# An antibody Fv against a MOSC domain-containing protein

The binder covers a surface made mostly of loops on a MOSC domain-containing protein from an Acidimicrobiia bacterium. One loop presents a tryptophan and a proline, another is rich in arginine and lysine, and a helix adds a glutamate at the edge. The structures described here are computed, not measured, and so is each effect, which rests on how a prediction model scores the interface.

Target sequence: MAHVTGIHISEDTWPGRPHSVEEVEAIAGQGLVGDRKFGARRQISIVSTEELDEAAAKLGDAIPMGSTRRQITISEGRFTREPGSAIRLGDVVVEVAGDCSPCDEMEESVGPGARAALVQLGGVVGAIVEGGVIRVGDPVEFE

Starting Fv: VH: DVQLQESGPSLVKPSQTLSLTCSVTGDVDEDDKRSWIRKFPGNRLEYMGYVNYNGSAYYNPSLKSRISITRDTSKNQYYLDLNSVTTEDTATYYCANDGFKYWGQGTLVTVSA VL: DIVLTQSPATLSVTPGNSVSLSCRASQSVSESLHWYQQKSHESPRLLIKYASERLSGIPSRFRGRGRGTRFRLSINSVETEDFGMYFCQQSKNFDLTFGGGTKLEIK

Co-folded model of the target and the binder:
């Protein structure tokens, strides 16, 4: 059964290094409270350890949790990247908006070759449609 | 990769409003903060402020009463308005993305009667 | 405001030699200190973020170090393309500030 394995946020005024937290409040239509992207168009990013393990195999190196700069890490599952599907994180509901494309900041964080390795394996971005608190260990459902 | 380009007048009279546009093209991340920086004669750089996707902004306190930074996400443009300019506002104005990895090429604005 | 003082103002060097540029903050900025190169008629180019993290594509001869109030940018075996202005910039708070710059010129 899929569950939340990590939550990473960045509180810096500058594109900073994410740090792990045990829980975070999600506000519908806004984002994760305390994260520098609060109020951004892409309200939440979610990555799966199952997809990251495949990317790590392609990269030939480990991908540490949080190094992809995605906010929510879940234990397993493969994402549909078509807009409109939903992911439940405990009581919080996320409507998927699309692929979380690998970027230069992510490659700088993970290492050389990560951009290619994470194509279609780097998670999804979405909008929070039902808010609440997301906690490490929360059950994850694909709806 | 992202390209930024400043546009606007090169000459502004004292007491008028300096208005500049930054056009953003390429692999645009709409969630990047959109910043303005200026460089005075003598190589002094000054951060002016930013605007977020949702329109909220931060302004350098030294400019707070005179500055406005706004954006039009549908055009991938954002704007600088600096009111009540003096000759001390003569500078090269740059737009830059979040983290200042990408900069426009800069536009010199001279404030002169 | 956090004042950043760069020294020396001008540094003359023969290509192939190594140099070290200094940036001092008036109060601690932890590791929130970044380095830029600016050549004549060009925009600033970010080289190093967070004191020591080189951006992709920046040659390994550029090395940053420091924490708190004292920071250095080293350039090992200076090449002719390295001449120009170097600025430090802090991001400890929203009121971002830049140093006055160091001019690196050919000896």
């Amino acid at each position: 059964m899929a569950h939340v394995t990590g939550i990473h946020i960045s509180e810096d005024t500058w594109p900073g290094r994410p740090h792990s937290v045990e829980e975070v409040e999600a506000i519908a239509g806004q984002g994760l409270v305390g994260d520098r992207k609060f109020g951004a168009r892409r309200q939440i990013s979610i990555v799966s350890t199952e997809e990251l393990d495949e990317a790590a195999a392609k990269l030939g190196d480990a991908i540490p949790m949080g190094s992809t700069r995605r906010q929510i890490t879940i234990s397993e599952g493969r994402f549909t990247r078509e807009p409109g599907s939903a992911i439940r994180l405990g009581d919080v509901v996320v409507e998927v908006a699309g692929d979380c494309s690998p970027c230069d900041e992510m490659e700088e964080s993970v290492g050389p070759g990560a951009r290619a390795a994470l194509v279609q394996l780097g998670g999804v971005v979405g909008a929070i449609v039902e808010g609440g608190v997301i906690r490490v260990g929360d059950p994850v459902e694909f709806e | 990769d992202v390209q930024l380009q400043e546009s606007g007048p090169s000459l502004v009279k004292p007491s008028q409003t300096l208005s500049l546009t930054c056009s953003v093209t390429g692999d645009v991340d709409e969630d990047d903060k959109r910043s303005w920086i200026r460089k005075f004669p003598g190589n002094r750089l000054e951060y002016m402020g930013y605007v977020n996707y949702n329109g909220s902004a931060y302004y350098n306190p030294s400019l707070k009463s005179r500055i406005s930074i706004t954006r039009d996400t549908s055009k991938n443009q954002y704007y600088l308005d600096l009111n009540s300019v003096t000759t001390e506002d003569t500078a090269t104005y740059y737009c830059a993305n979040d983290g200042f990895k990408y900069w426009g090429q800069g536009t010199l604005v001279t404030v002169s009667a | 405001d956090i004042v950043l003082t760069q020294s020396p103002a001008t540094l003359s060097v023969t290509p192939g030699n190594s140099v070290s540029l200094s940036c001092r903050a008036s109060q601690s900025v932890s590791e929130s200190l970044h380095w830029y190169q600016q050549k004549s008629h060009e925009s600033p180019r970010l080289l190093i973020k967070y004191a020591s993290e080189r951006l992709s594509g920046i040659p390994s001869r550029f090395r940053g170090r420091g924490r708190g109030t004292r920071f250095r940018l080293s350039i090992n075996s200076v090449e002719t393309e390295d001449f120009g202005m170097y600025f430090c910039q802090q991001s400890k708070n929203f009121d971002l500030t830049f140093g006055g710059g160091t001019k690196l010129e050919i000896k």

Residues are numbered sequentially along each chain, not by an antibody numbering scheme. Each mutant is made from the baseline, the best design up to that point, and compared with it.

## CDR-H1 and CDR-L3

With heavy-chain D31W, predicted affinity falls. In the baseline, this CDR-H1 aspartate lies against the target's Ala40 and Arg41, hydrogen-bonds to the backbone of Arg41 and Arg42, and forms a salt bridge with Arg42. The mutant cannot be placed reliably on the target. Tryptophan is much larger and cannot accept hydrogen bonds as a carboxylate does, which probably explains the loss.

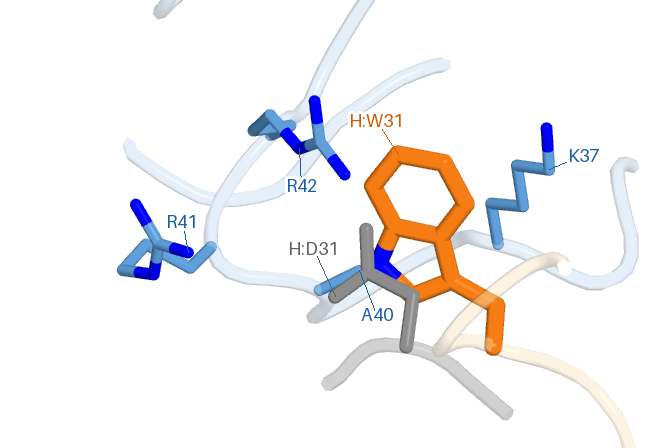
Heavy-chain D31W, with the old side chain in gray, the new one in orange and the target's Lys37, Ala40, Arg41 and Arg42 in blue. The close-ups each come from a single predicted structure, whose polar contacts are dashed; only those that persist from model to model count as bonds in the text.

Light-chain N93G is predicted to bind more tightly and becomes the baseline. Asparagine and glycine alike only graze the target's Thr13, but light-chain Leu96 now rests against that threonine. The flexibility of glycine may let CDR-L3 settle closer to the target.

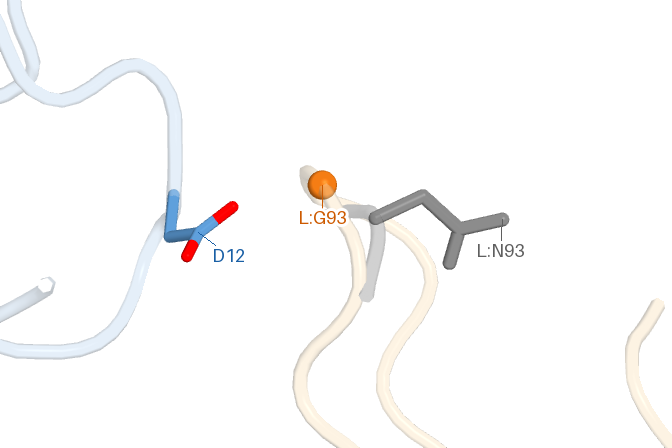
Light-chain N93G near the target's Asp12, with the old binder laid onto the new pose.

## The pocket for the target's Trp14 and its flanks

Together, heavy-chain D98N and light-chain H34Y are predicted to diminish binding. Asp98, in CDR-H3, touches the target's Pro15 and pairs with its Arg36, whereas the neutral asparagine has only a backbone hydrogen bond with the target's Trp14. Light-chain Tyr34 meets Trp14 as the histidine does, but light-chain Ser91 loses contact with it. A new salt bridge from heavy-chain Asp29 to the target's Lys37 does not compensate. Either the lost charge or the larger ring could be responsible.

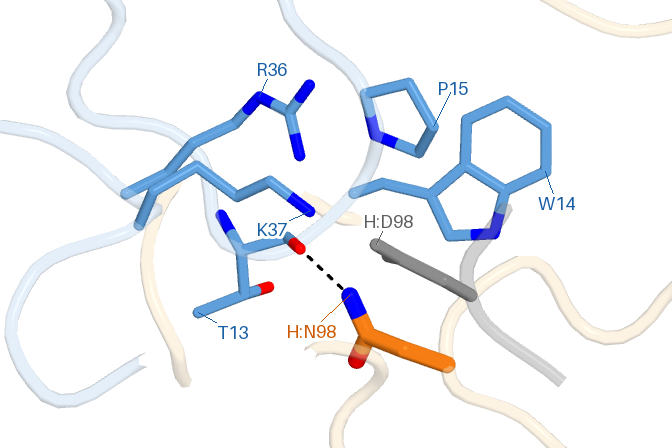
Heavy-chain D98N with the target's Thr13, Trp14, Pro15, Arg36 and Lys37.

The mutant combining heavy-chain Y53E and light-chain H34M is far inferior by the score. In the baseline, Tyr53 of CDR-H2 lies against the target's Ala40 and Arg41, and His34 against its Trp14. With both rings gone, the model finds no dependable arrangement of the complex. Glutamate might seem a natural partner for Arg41, but no benefit shows here, and the two changes cannot be judged separately.

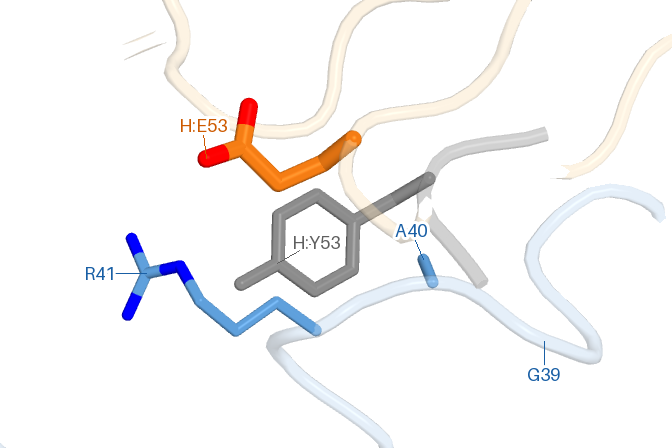
Heavy-chain Y53E with the target's Gly39, Ala40 and Arg41.

Light-chain K49F is predicted to bind more weakly. This framework lysine forms a salt bridge with Glu108 on the target's helix, which phenylalanine merely brushes. The position seems to call for a positive charge, and a hydrophobic ring offers the glutamate little.

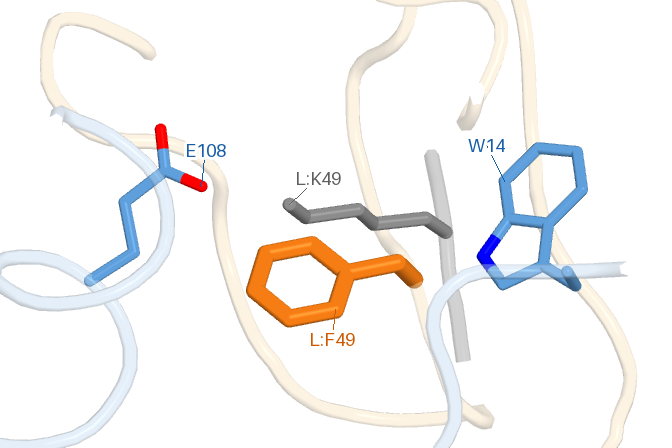
Light-chain K49F with the target's Trp14 and Glu108.

For heavy-chain Y53M, predicted affinity falls sharply. The tyrosine's contact with the target's Ala40 and Arg41 gives way to a complex that the model cannot position with confidence. Here the change stands alone, so removing Tyr53 is enough for a large loss. A flat ring probably supports the arginine in a way that flexible methionine, and perhaps glutamate, cannot.

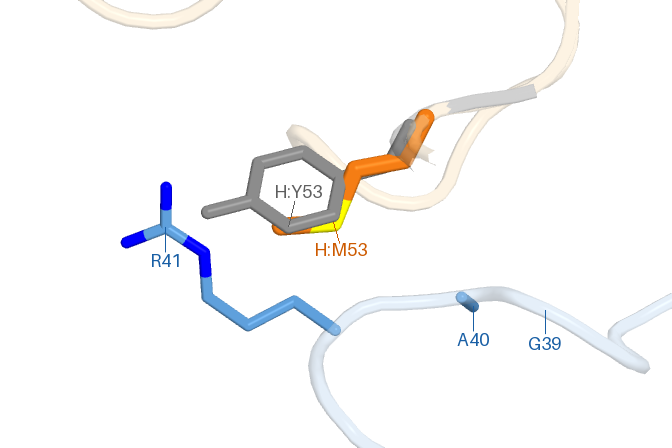
Heavy-chain Y53M with the target's Gly39, Ala40 and Arg41.

Light-chain G93K is inferior by the score. Glycine skims the target's Thr13, while lysine finds no lasting partner, even with the target's Asp12 nearby. Light-chain Tyr50 gains a hydrogen bond to the backbone of the target's Gly16, but light-chain Leu96 lets go of Thr13. That contact is missing with both asparagine and lysine at position 93, which suggests that the loop fits best without a side chain there.

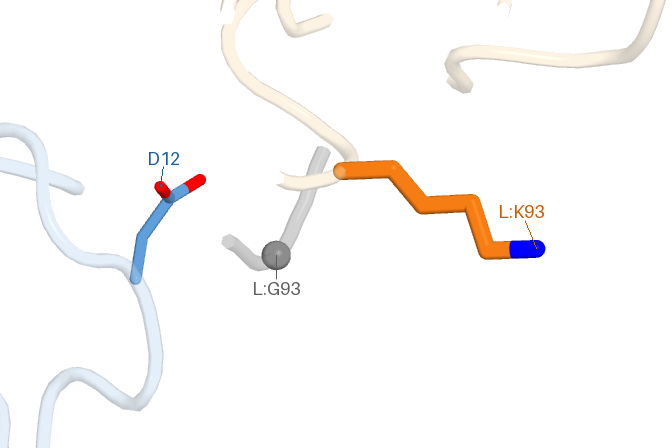
Light-chain G93K near the target's Asp12.

Predicted affinity falls with light-chain H34F. Phenylalanine keeps the histidine's contact with the target's Trp14 and also reaches Pro15, and light-chain Tyr50 again bonds to the backbone of the target's Gly16. Heavy-chain Asp98, however, no longer touches Pro15. The contacts do not clearly explain the result, though the smaller, more polar histidine may suit the space better. None of the mutants with tyrosine, methionine or phenylalanine here improves on it.

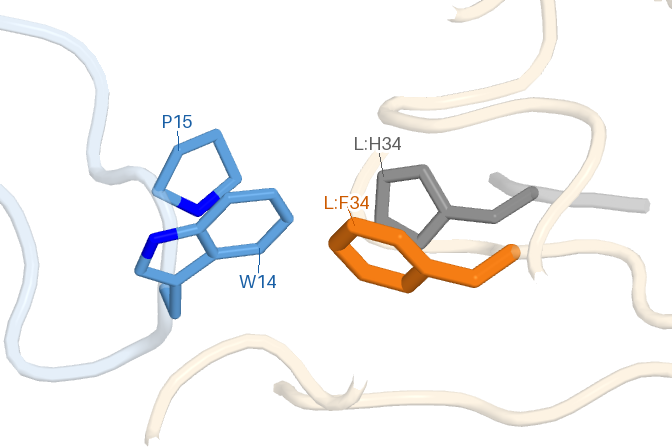
Light-chain H34F with the target's Trp14 and Pro15.

## Along the target's Thr13 and its basic loop

Heavy-chain K33L with light-chain F94K is predicted to boost binding, and both changes join the baseline. Lys33 lies against the target's Arg36 and hydrogen-bonds to its backbone, but in doing so brings like charges together. Leucine removes that charge and only lightly touches the target's Thr13, Arg36 and Lys37. In the light chain, the faint contact of Phe94 with Thr13 becomes a backbone hydrogen bond with Lys94. Heavy-chain Asp98 also gains a salt bridge with the target's Lys37. Relief of repulsion and a better seated CDR-L3 are both plausible causes, and neither change is tested alone.

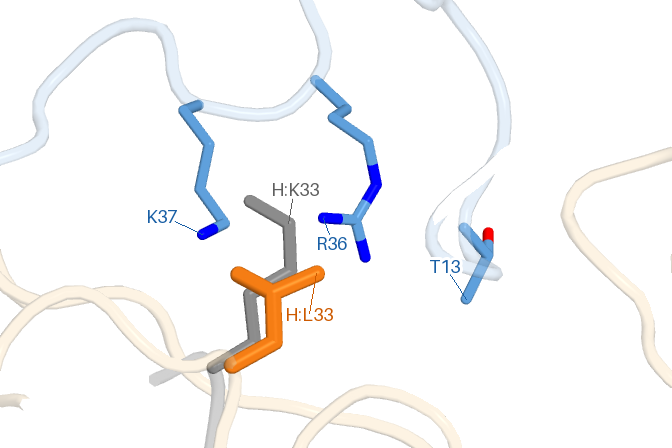
Heavy-chain K33L with the target's Thr13, Arg36 and Lys37.

The heavy-chain Y50S mutant is predicted to bind more weakly. This CDR-H2 tyrosine rests against the target's Thr13, and serine makes no consistent contact. Light-chain Leu46 also loses touch with the target's Trp14. The short side chain probably leaves a gap where the ring supports the target's loop.

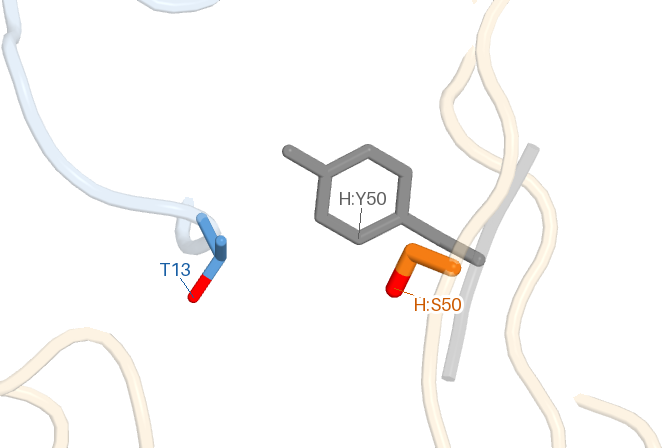
Heavy-chain Y50S with the target's Thr13.

Heavy-chain D98I is predicted to diminish binding greatly. Isoleucine retains the contact with the target's Pro15 but gives up the aspartate's salt bridges with Arg36 and Lys37. Heavy-chain Asp31 loses a backbone hydrogen bond with Lys37, light-chain Leu46 leaves the target's Trp14, and a new salt bridge between heavy-chain Asp27 and the target's Arg115 is not enough to offset this. Together with the earlier mutant containing D98N, the result points to negative charge as the main contribution of position 98.

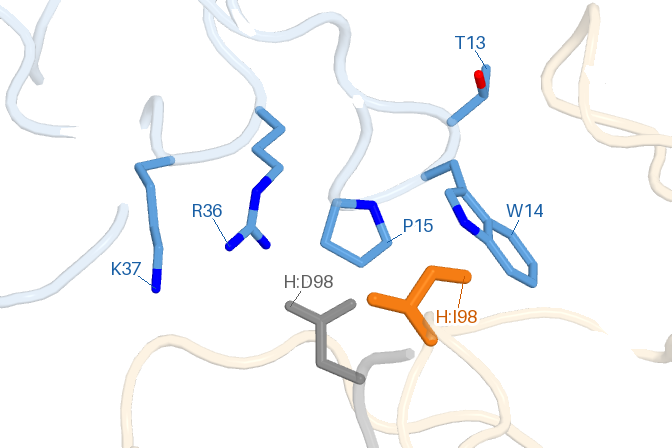
Heavy-chain D98I with the target's Thr13, Trp14, Pro15, Arg36 and Lys37.

With heavy-chain N52W, the design is inferior by the score. The CDR-H2 asparagine hydrogen-bonds to the backbone of the target's Phe38, whereas tryptophan leans on its Arg36. Heavy-chain Asp31 and Asp98 lose their bonds with the target's Lys37, and heavy-chain Asn54 leaves its Gly39. Heavy-chain Asp27 and Asp29 gain salt bridges with the target's Arg115 and Lys37 respectively, while heavy-chain Asp1 comes close to the like charge of the target's Asp104. The bulky ring appears to disturb a close polar fit along this loop.

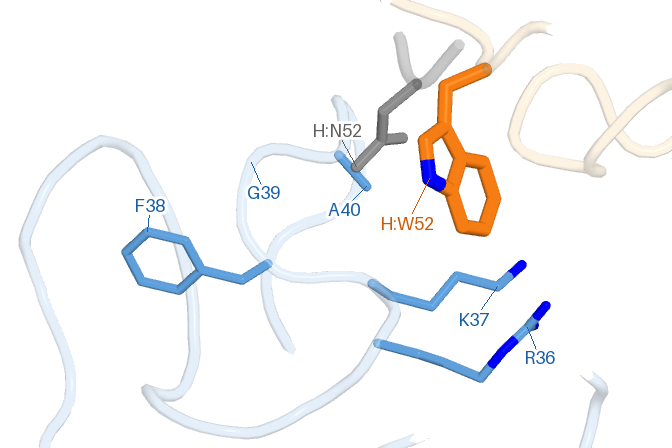
Heavy-chain N52W with the target's Arg36, Lys37, Phe38, Gly39 and Ala40.

Heavy-chain D31Q makes predicted affinity fall steeply. In this baseline, Asp31 sits against the target's Ala40 and Arg41, bonds to the backbone of Arg41 and Arg42, and has a backbone hydrogen bond with Lys37. As with tryptophan, no trustworthy binding geometry emerges. Glutamine is polar but longer and neutral, so the site probably needs the short reach of aspartate, its charge, or both.

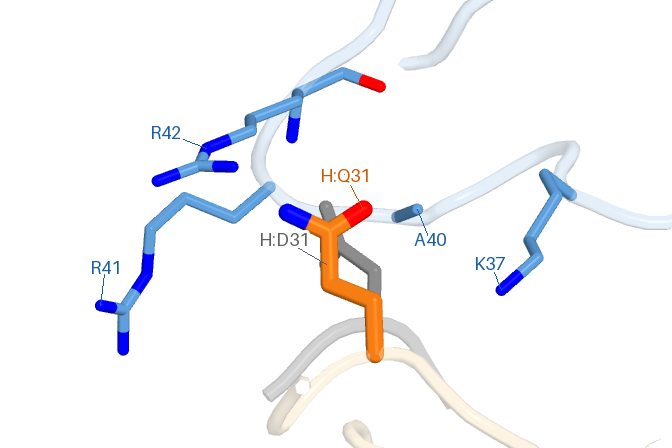
Heavy-chain D31Q with the target's Lys37, Ala40, Arg41 and Arg42.

## CDR-H2 and CDR-L1 at the rim

Predicted affinity rises with heavy-chain N54Q, which is carried into the baseline. Asparagine simply lies against the target's Gly39. Glutamine keeps that contact, adds a backbone-to-backbone hydrogen bond with it, and bonds to the backbone of the target's Gly29 and Ala40. The extra methylene probably brings the amide within reach of these groups. Across the interface, light-chain Gly93 gains backbone hydrogen bonds with the target's Asp12 and Thr13. The gain comes despite lost contacts between heavy-chain Asp31 and the target's Lys37, heavy-chain Lys101 and its Asp104, and light-chain Leu46 and its Trp14.

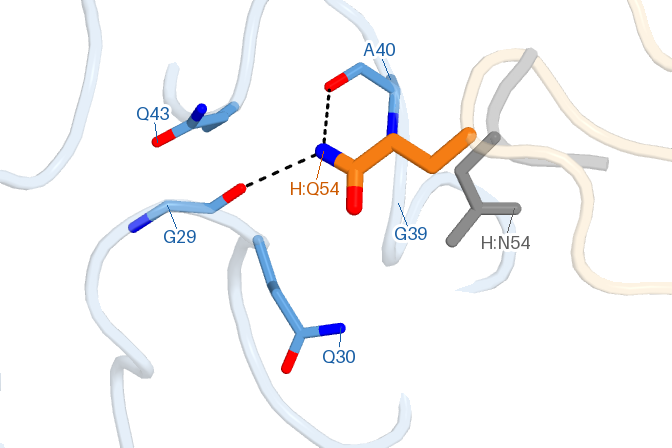
Heavy-chain N54Q with the target's Gly29, Gln30, Gly39, Ala40 and Gln43.

Heavy-chain Y58F with light-chain S32R leaves predicted affinity about level, so the baseline stays. Neither ring at heavy-chain position 58 engages the target steadily. Light-chain Ser32 does not either, but arginine reaches the target's Asp12 and forms a salt bridge. Heavy-chain Leu33 settles against the target's Thr13 as heavy-chain Tyr47 leaves it, and light-chain Leu46 returns to the target's Trp14. A salt bridge at the rim may be worth little in water, or the two changes may cancel.

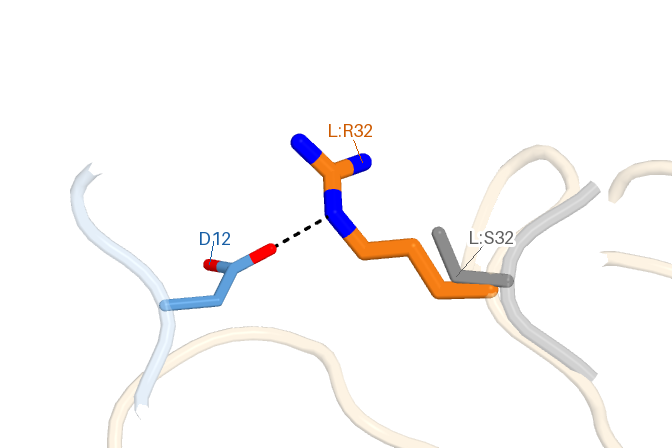
Light-chain S32R with the target's Asp12.

## The whole interface

The best design carries heavy-chain K33L and N54Q with light-chain N93G and F94K. It is far superior to the starting Fv by the score, and its interface is predicted with confidence.

Final Fv: VH: DVQLQESGPSLVKPSQTLSLTCSVTGDVDEDDLRSWIRKFPGNRLEYMGYVNYQGSAYYNPSLKSRISITRDTSKNQYYLDLNSVTTEDTATYYCANDGFKYWGQGTLVTVSA VL: DIVLTQSPATLSVTPGNSVSLSCRASQSVSESLHWYQQKSHESPRLLIKYASERLSGIPSRFRGRGRGTRFRLSINSVETEDFGMYFCQQSKGKDLTFGGGTKLEIK

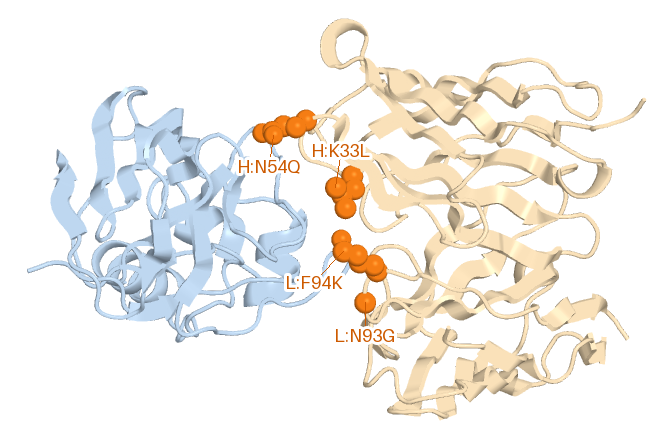
The whole final complex, with the target in pale blue, the binder in pale orange and the side chains that differ from the start as orange spheres.

Against the target's loop from Arg36 to Arg42, the predictions favor aspartate at heavy-chain positions 31 and 98 and tyrosine at 53, where replacements bring the largest losses. They also favor amides that reach the target's backbone, namely heavy-chain Asn52 and Gln54. A neutral residue at heavy-chain position 33 may help, although that evidence comes from a paired change.

In the model, the target's Trp14 is held by heavy-chain Phe100 and light-chain His34, Tyr50 and Ser91, and histidine remains the preferred residue at 34. Beside the target's Thr13, the predictions favor tyrosine at heavy-chain position 50 and glycine at light-chain position 93, with light-chain Lys94 adding a backbone bond. The target's Glu108 is best met by lysine at light-chain position 49.

The predictions argue against putting bulky rings at the close polar sites, trading paired charges for neutral side chains, and shrinking the tyrosines that support the target's loops. An added contact alone is no assurance of tighter predicted binding.